Minibinder variants against an Ead/Ea22-like protein

The target is an Ead/Ea22-like family protein from Enterobacteriaceae.

Target sequence: MTALNKQALRDNANSIIGILENIAGYEPSDIDGDNVELRFEDECGVDTGCDVSIVDQCHKAADVMRSLLDDLEAAEKRIAEQREYYEGVIADGSRRIAELEARTVCLPKLPVLGSNAEWYEGFAAGASGMRNECADAIRAAGIGVKGE

Starting binder, the first template: GPSPDRPRELAEFLLRELGPYFDITVDLTRSDDDGRPRLLPVSIKLVPKSDEAKAAEEFFNDGDDDDGSRRERRIAALITIFVAVAAAAALRRR

Folding the sequences together gives this model.
């Protein structure tokens, strides 16, 4: 139900309530025919109903309609409170995800190159390549790698 | 003022909503008018179609001090509003 439909429904209900309350404002003695024959018949055709005062019935109907409007407002308030709660839960979860995604790991620094020997250059290149492969594997797991 | 169509539209809606529970006849009877404000005499007959409708009738007539279901209370509320709105619509003769 859209907000416009809800407002139109409330306006129509309040208009009808106003009509009912105007009628209920009469004294029954001031109105000829303040009597509705309300009949309920069973399967045998026996009338089990009663006569009701139109003034009284309009008062009761206005009260029922006001109660229904109050219930509608209470339900809308409960829905709004529930929405606010779930929006808070989502925001908290997003914040925790961002905190986890901000976590980083530092990898060891590379060895200082101290020799031009061919074996040492191979070692340093191997260490650099392995460090890069580890960084890539850590990033693939969703963890940041902190470094220069 | 309020539109005269609104009580009539609500009465027609309630008549459709009550139809599964009652066969409903509305009869309008006029008394002579001697110049005082006058509600149009109305006779409304409801014939229950089910035990549930009979239970709602009992709740409407006797009030609630028991285990009336929410559905029975809803039907009784619809009857209350329908009777009032139908009578109000009948007041709109010129």
């Amino acid at each position: 139900m859209t907000a416009l439909n809800k407002q139109a429904l409330r306006d129509n209900a309040n208009s009808i309530i106003g009509i009912l309350e105007n009628i209920a404002g009469y004294e029954p003695s001031d109105i000829d025919g303040d009597n509705v024959e309300l009949r309920f018949e069973d399967e045998c055709g026996v009338d089990t109903g009663c006569d009701v005062s139109i003034v009284d019935q309009c008062h009761k109907a206005a009260d029922v309609m006001r109660s229904l409007l109050d219930d509608l407002e209470a339900a809308e308030k409960r829905i709004a409170e529930q929405r606010e709660y779930y929006e808070g839960v989502i925001a908290d979860g997003s914040r925790r995800i961002a905190e986890l995604e901000a976590r980083t790991v530092c990898l060891p620094k590379l060895p200082v190159l101290g020799s031009n020997a061919e074996w040492y250059e191979g070692f340093a290149a191997g260490a650099s390549g392995m460090r890069n492969e580890c960084a890539d594997a850590i990033r693939a797991a969703g963890i940041g790698v902190k470094g220069e | 003022g309020p539109s005269p169509d609104r009580p009539r539209e609500l009465a027609e809606f309630l008549l459709r909503e009550l139809g599964p529970y009652f066969d409903i006849t509305v009869d309008l009877t006029r008394s002579d008018d001697d110049g005082r404000p006058r509600l149009l005499p109305v006779s409304i007959k409801l014939v229950p179609k089910s035990d549930e409708a009979k239970a709602a009738e009992e709740f409407f007539n006797d009030g609630d001090d028991d285990d009336g279901s929410r559905r029975e209370r809803r039907i009784a509320a619809l009857i209350t509003i329908f009777v009032a709105v139908a009578a109000a619509a009948a007041l709109r003769r010129r």

All structures and binding outcomes described here are computed predictions, not measurements.

What is the predicted effect on complex formation of Leu91 to Ile, at a position in the binder's third helix that rests against target Ile23? Essentially none, so the template stays. Ile91 only grazes target Ile23 and Ile54, suggesting that a similar hydrophobic side chain can sit more loosely here at little cost.

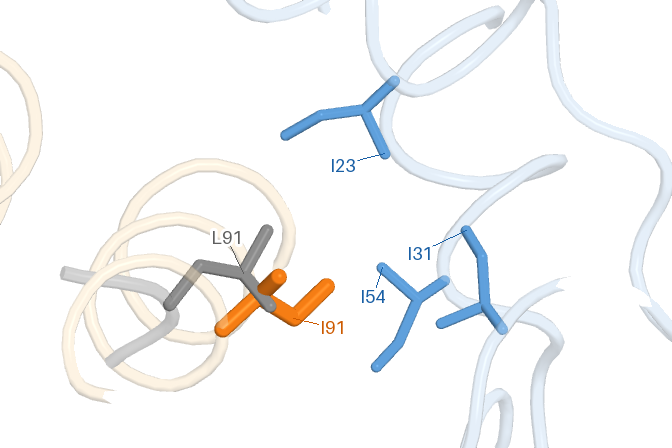
Leu91 to Ile, with the old side chain gray, the new one orange, and target Ile23, Ile31 and Ile54 blue. Here and below, any dashes link polar atoms that lie close in one sampled model; the text follows the consensus of the predictions, so the two can differ.

Does Ile79 to Trp, at a third-helix position that just brushes target Phe40, improve binding? No, it makes predicted binding far worse. The binder can no longer be placed reliably on the target. The bulky indole may disturb the binder's own packing, though no contacts are available to confirm this.

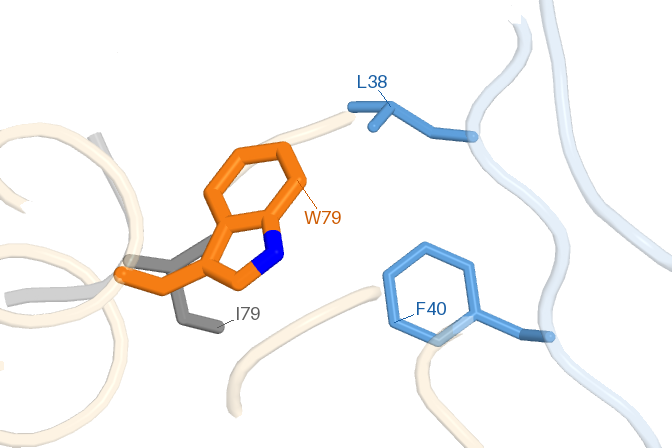
Ile79 to Trp, with target Leu38 and Phe40.

In the same helix, Ala88 lightly touches target Ile19, Leu20 and Ile23, and Arg92 grazes Ile19. Should Ala88 to Lys with Arg92 to Trp be considered a gain-of-binding variant? No, it is predicted to lose binding, and the complex becomes uncertain. A lysine charge may suit this hydrophobic patch poorly, but the effects of the two mutations cannot be separated.

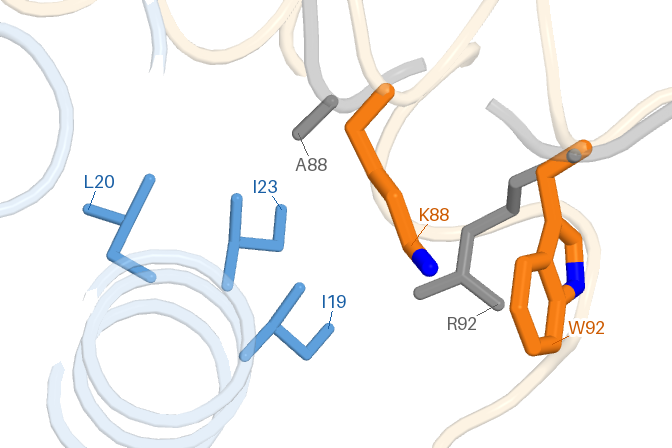
Ala88 to Lys and Arg92 to Trp, with target Ile19, Leu20 and Ile23.

Do Glu72 to Asp and Phe82 to Leu, at third-helix positions without lasting target contact, strengthen the binder's hold? No, modelled binding gets weaker, with no dependable bound arrangement. Interface contacts do not explain this, and the cause may lie within the binder's fold.

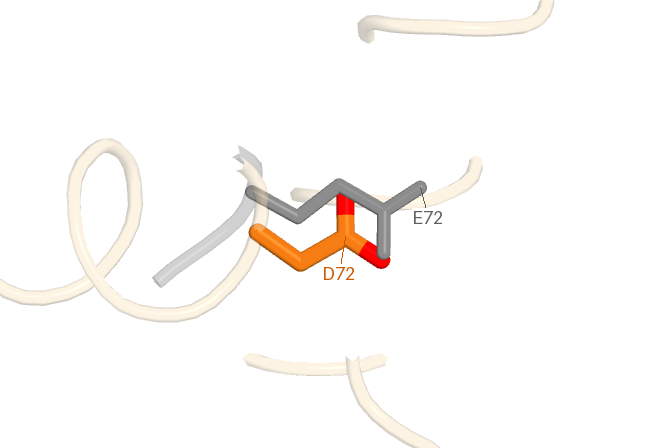
Glu72 to Asp, with no target residue near enough to be drawn.

Glu57, in the binder's second helix, lies against target Phe40 and hydrogen-bonds to target Thr48. Would Glu57 to Phe damage the interface? No, it is predicted to benefit binding, and this variant becomes the template. Phe57 gives up the hydrogen bond but meets both Leu38 and Phe40 of the target. Binder Pro48 and Lys54 also settle against Phe40, while binder Phe22 loses that contact. An aromatic ring probably suits this nonpolar face of the target's strand better than a carboxylate does.

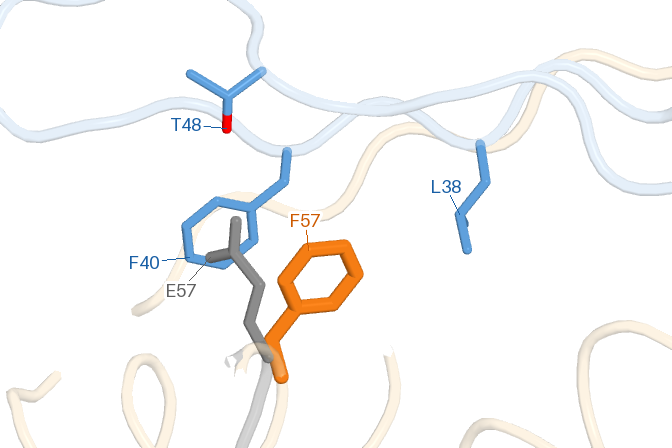
Glu57 to Phe, with target Leu38, Phe40 and Thr48.

How is complex formation expected to respond to Ala84 to Leu, where the binder's third helix sits against target Gln57 and Cys58? It is predicted to be strongly disfavoured. Leu84 additionally reaches target Ile54, but the binder shifts and its Arg6 loses hold of target Asn12 and Ile16. The helices seem to approach too closely here to admit leucine without moving.

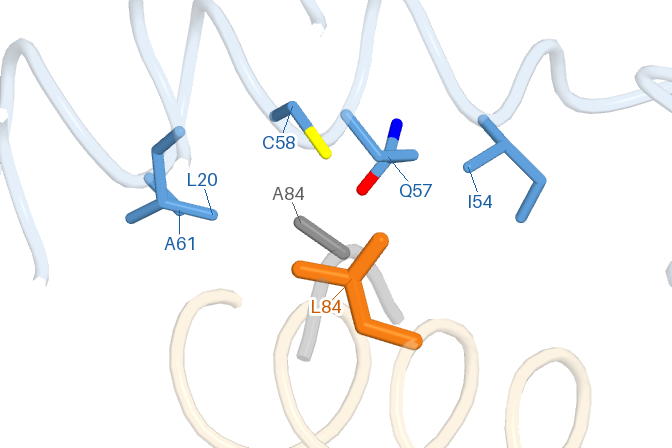
Ala84 to Leu, with target Leu20, Ile54, Gln57, Cys58 and Ala61.

Does Lys54 to Ser, at a second-helix position that now leans on target Phe40, improve binding? No, the prediction is roughly neutral, and the template keeps lysine. Ser54 scarcely reaches Phe40, while binder Lys45 gains a salt bridge to target Asp47. Either the lost packing matters little or the new pairing offsets it.

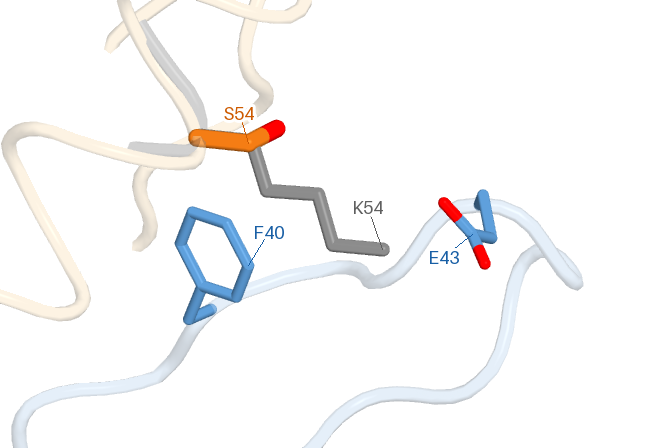
Lys54 to Ser, with target Phe40 and Glu43.

Binder Ile81, in the third helix, nestles against target Val64 and Met65. Should Ile81 to Ala count as a gain-of-binding variant? No, it loses a great deal of predicted binding, and no reliable complex emerges. A lone methyl group is probably too small to cover these hydrophobic residues.

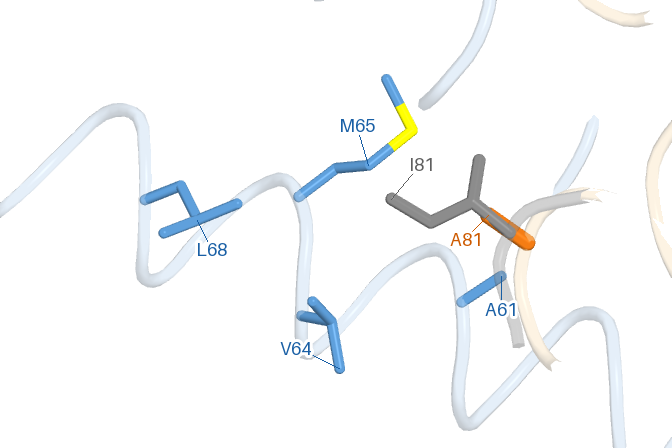
Ile81 to Ala, with target Ala61, Val64, Met65 and Leu68.

Does Asn61 to Leu, at a second-helix position that skims target Cys50, strengthen the binder's hold? No, computed binding stays roughly where it was, and the template is unchanged. Leu61 touches Cys50 just as faintly, so its added hydrophobicity apparently goes unused.

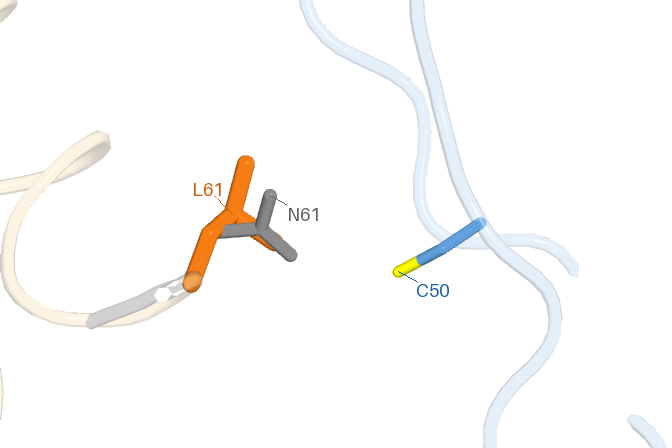
Asn61 to Leu, with target Cys50.

Would Ile81 to Val, again at the binder position facing target Val64 and Met65, damage the interface? Yes, binding is expected to suffer. Val81 keeps both neighbours and also touches target Ala61, while binder Ser43 loses its hydrogen bond to target Glu37. The loss is milder than with alanine, which suggests that binding depends on how fully the side chain fills this space.

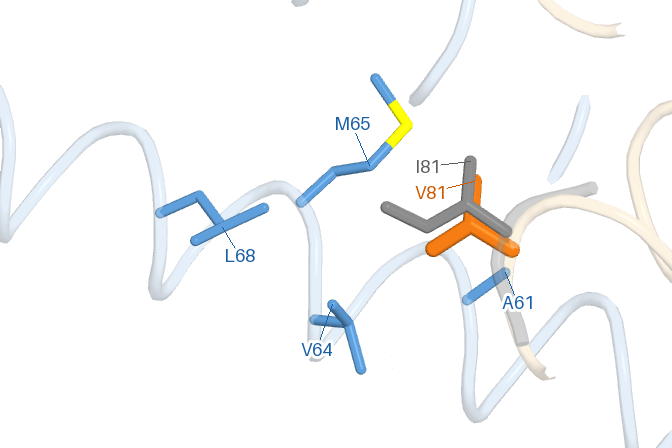
Ile81 to Val, with target Ala61, Val64, Met65 and Leu68.

Val42, in the binder's second strand, touches target Val36 and pairs through its backbone with target Glu37, while binder Asn61 skims target Cys50. What do Val42 to Arg and Asn61 to Lys together do to complex formation? It is predicted to be favoured, and both mutations join Phe57 in the template. Arg42 keeps the strand pairing and hydrogen-bonds to the backbone of target Gly33 and Asn35. Lys61 lies along Cys50 and bonds to the backbone of target Thr48. Long side chains with hydrogen-bond donors may help by reaching exposed carbonyls, but neither mutation can be credited alone.

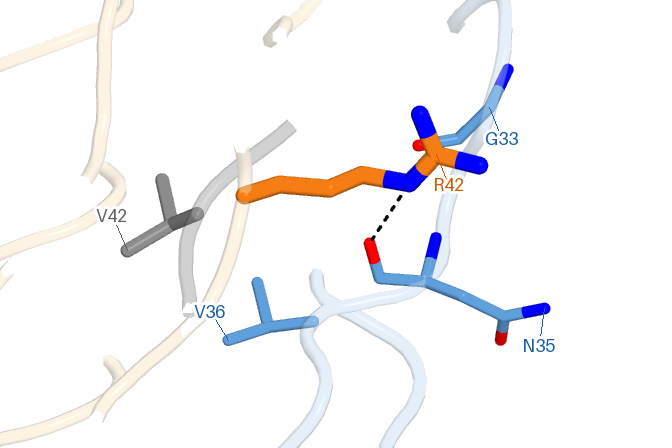
Val42 to Arg, with target Gly33, Asn35 and Val36.

Does Val83 to Met, at a third-helix position in contact with target Leu38, improve binding? No, it is modelled as roughly neutral, so valine stays. Met83 retains Leu38 and extends to target Val52 and Gln57, but contacts change elsewhere, with binder Leu10 leaving target Met65. The gains and losses may cancel.

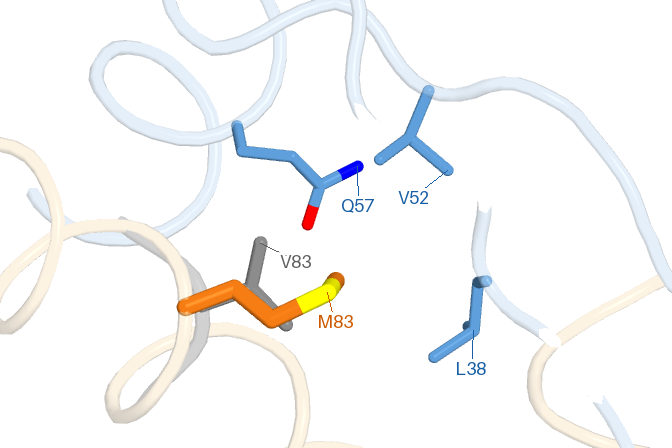
Val83 to Met, with target Leu38, Val52 and Gln57.

In the current template, Arg92 lies against target Ile19 near the end of the binder's third helix. Should Arg92 to Leu be considered a gain-of-binding variant? Yes, it is predicted to gain binding and becomes the template. Leu92 covers the same Ile19, binder Pro2 joins it there, and binder Leu91 settles onto target Ile23, although some contacts around the binder's loop are lost. Leucine plausibly matches this hydrophobic helix face better than a charged arginine.

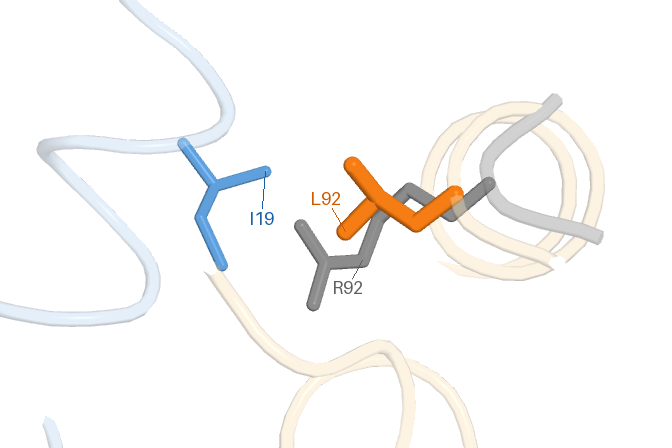
Arg92 to Leu, with target Ile19.

Binder Phe57 covers target Leu38 and Phe40, and binder Val83 also meets Leu38. Does Phe57 to Ala with Val83 to Trp strengthen the hold on the target? No, predicted binding gets much weaker. Ala57 keeps only Phe40, and Trp83 trades Leu38 for target Val36, Val52, Ile54 and Gln57. The binder's first helix loses packing against target Asn12, Ile16 and Met65. Removing the phenyl ring, wedging in an indole, or both could be responsible.

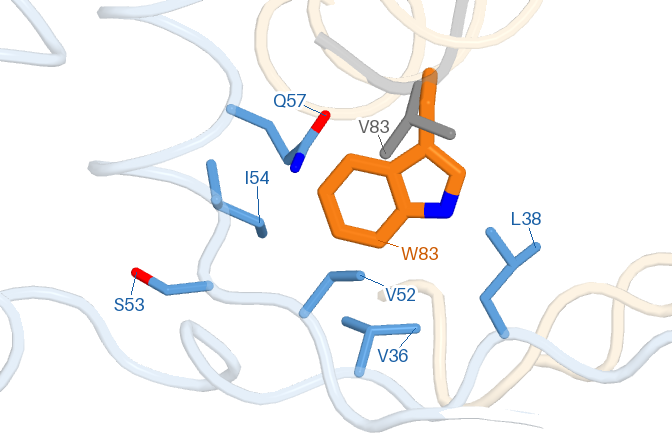
Val83 to Trp, with target Val36, Leu38, Val52, Ile54 and Gln57.

Arg6, in the binder's first helix, hydrogen-bonds to target Asn12 and rests on Asn12 and Ile16. Would Arg6 to Glu damage the interface? No, binding is expected to hold about level, and the template retains arginine. Glu6 stays against Ile16 and bonds to target Ser15 instead. These partners are uncharged, which may be why either charge is tolerated.

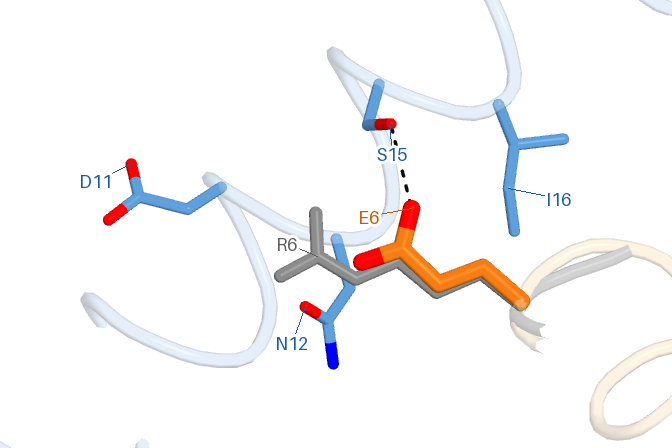
Arg6 to Glu, with target Asp11, Asn12, Ser15 and Ile16.

On the binder's third helix, Thr80 contacts target Lys60 and Ala61, and Ala84 contacts target Gln57 and Cys58. How do Thr80 to Ala and Ala84 to Val affect complex formation? It is predicted to be heavily disfavoured. Ala80 makes no lasting contact, Val84 keeps only Gln57, and the binder's first helix loses packing on target Asn12, Ile16 and Ile19. Crowding at position 84 would fit the earlier leucine result, but losing the threonine may matter too.

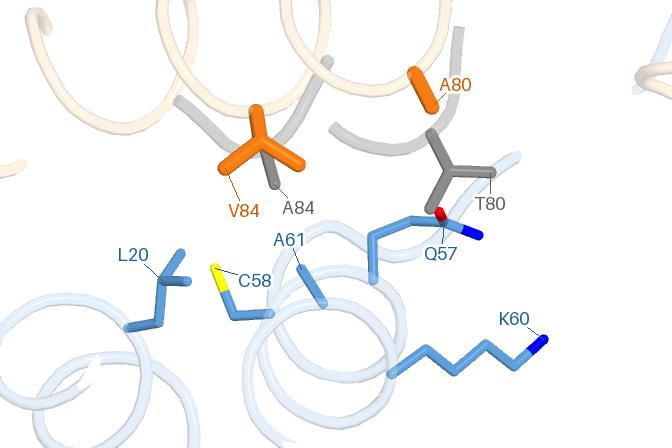
Thr80 to Ala and Ala84 to Val, with target Leu20, Gln57, Cys58, Lys60 and Ala61.

Lys45, in the binder's second strand, forms a salt bridge with target Glu41 and lies against the like-charged target Arg39, while binder Leu91 touches target Ile23. Does Lys45 to Arg with Leu91 to Ser improve binding? No, it makes computed binding worse. Arg45 preserves the salt bridge, whereas Ser91 has no stable partner on the target. Since isoleucine is tolerated at 91, the loss of hydrophobic character there is a plausible cause, though this variant does not isolate it.

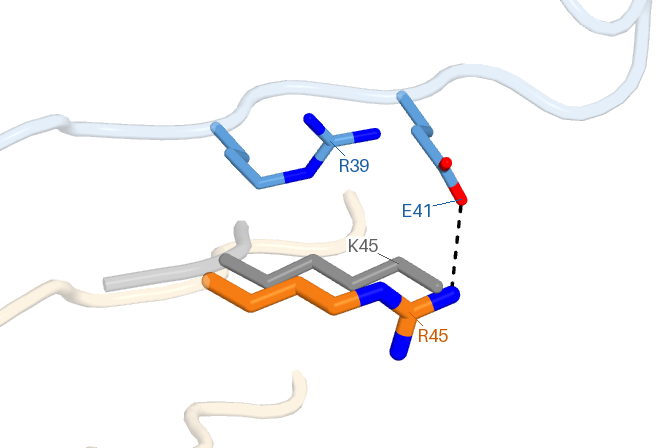
Lys45 to Arg, with target Arg39 and Glu41.

The best design overall carries Val42 to Arg, Glu57 to Phe, Asn61 to Lys and Arg92 to Leu. Its predicted binding is far better than that of the start, and its interface is modelled with confidence.

Final binder sequence: GPSPDRPRELAEFLLRELGPYFDITVDLTRSDDDGRPRLLPRSIKLVPKSDEAKAAFEFFKDGDDDDGSRRERRIAALITIFVAVAAAAALLRR

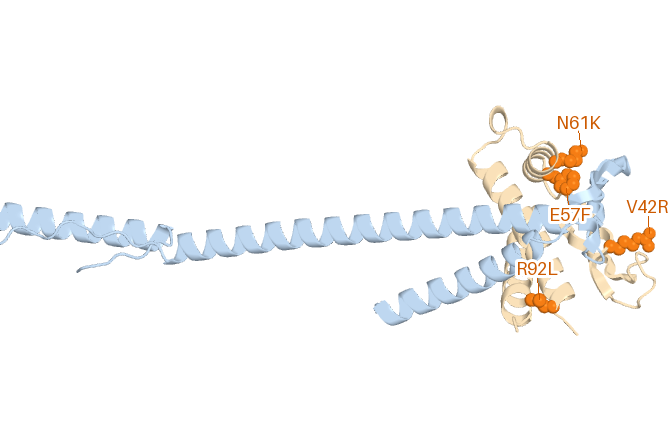
The whole final complex, with the target pale blue, the binder pale orange and the side chains that differ from the start as orange spheres.

What does this target want from a binder? The predictions favour a strand, binder residues 42 to 46, that pairs with the backbone of target Glu37, Arg39 and Glu41, with hydrophobic packing around it. They favour phenylalanine at binder position 57 over target Leu38 and Phe40, a full-sized isoleucine at 81 against target Val64 and Met65, and aliphatic side chains at 91 and 92 beside target Ile23 and Ile19. Alanine is preferred at 84, where the helices meet closely. Long, basic side chains at 42 and 61 are favoured as a pair, while binder positions 6, 54 and 83 allow some variation.

The predictions argue against shrinking binder residue 81, enlarging 84 or placing tryptophan at 79. Less certainly, because these mutations come with others, they also discourage lysine at 88, serine at 91, tryptophan at 83 and alanine at 57 or 80. A larger side chain that touches more of the target is not favoured when it costs the fit elsewhere.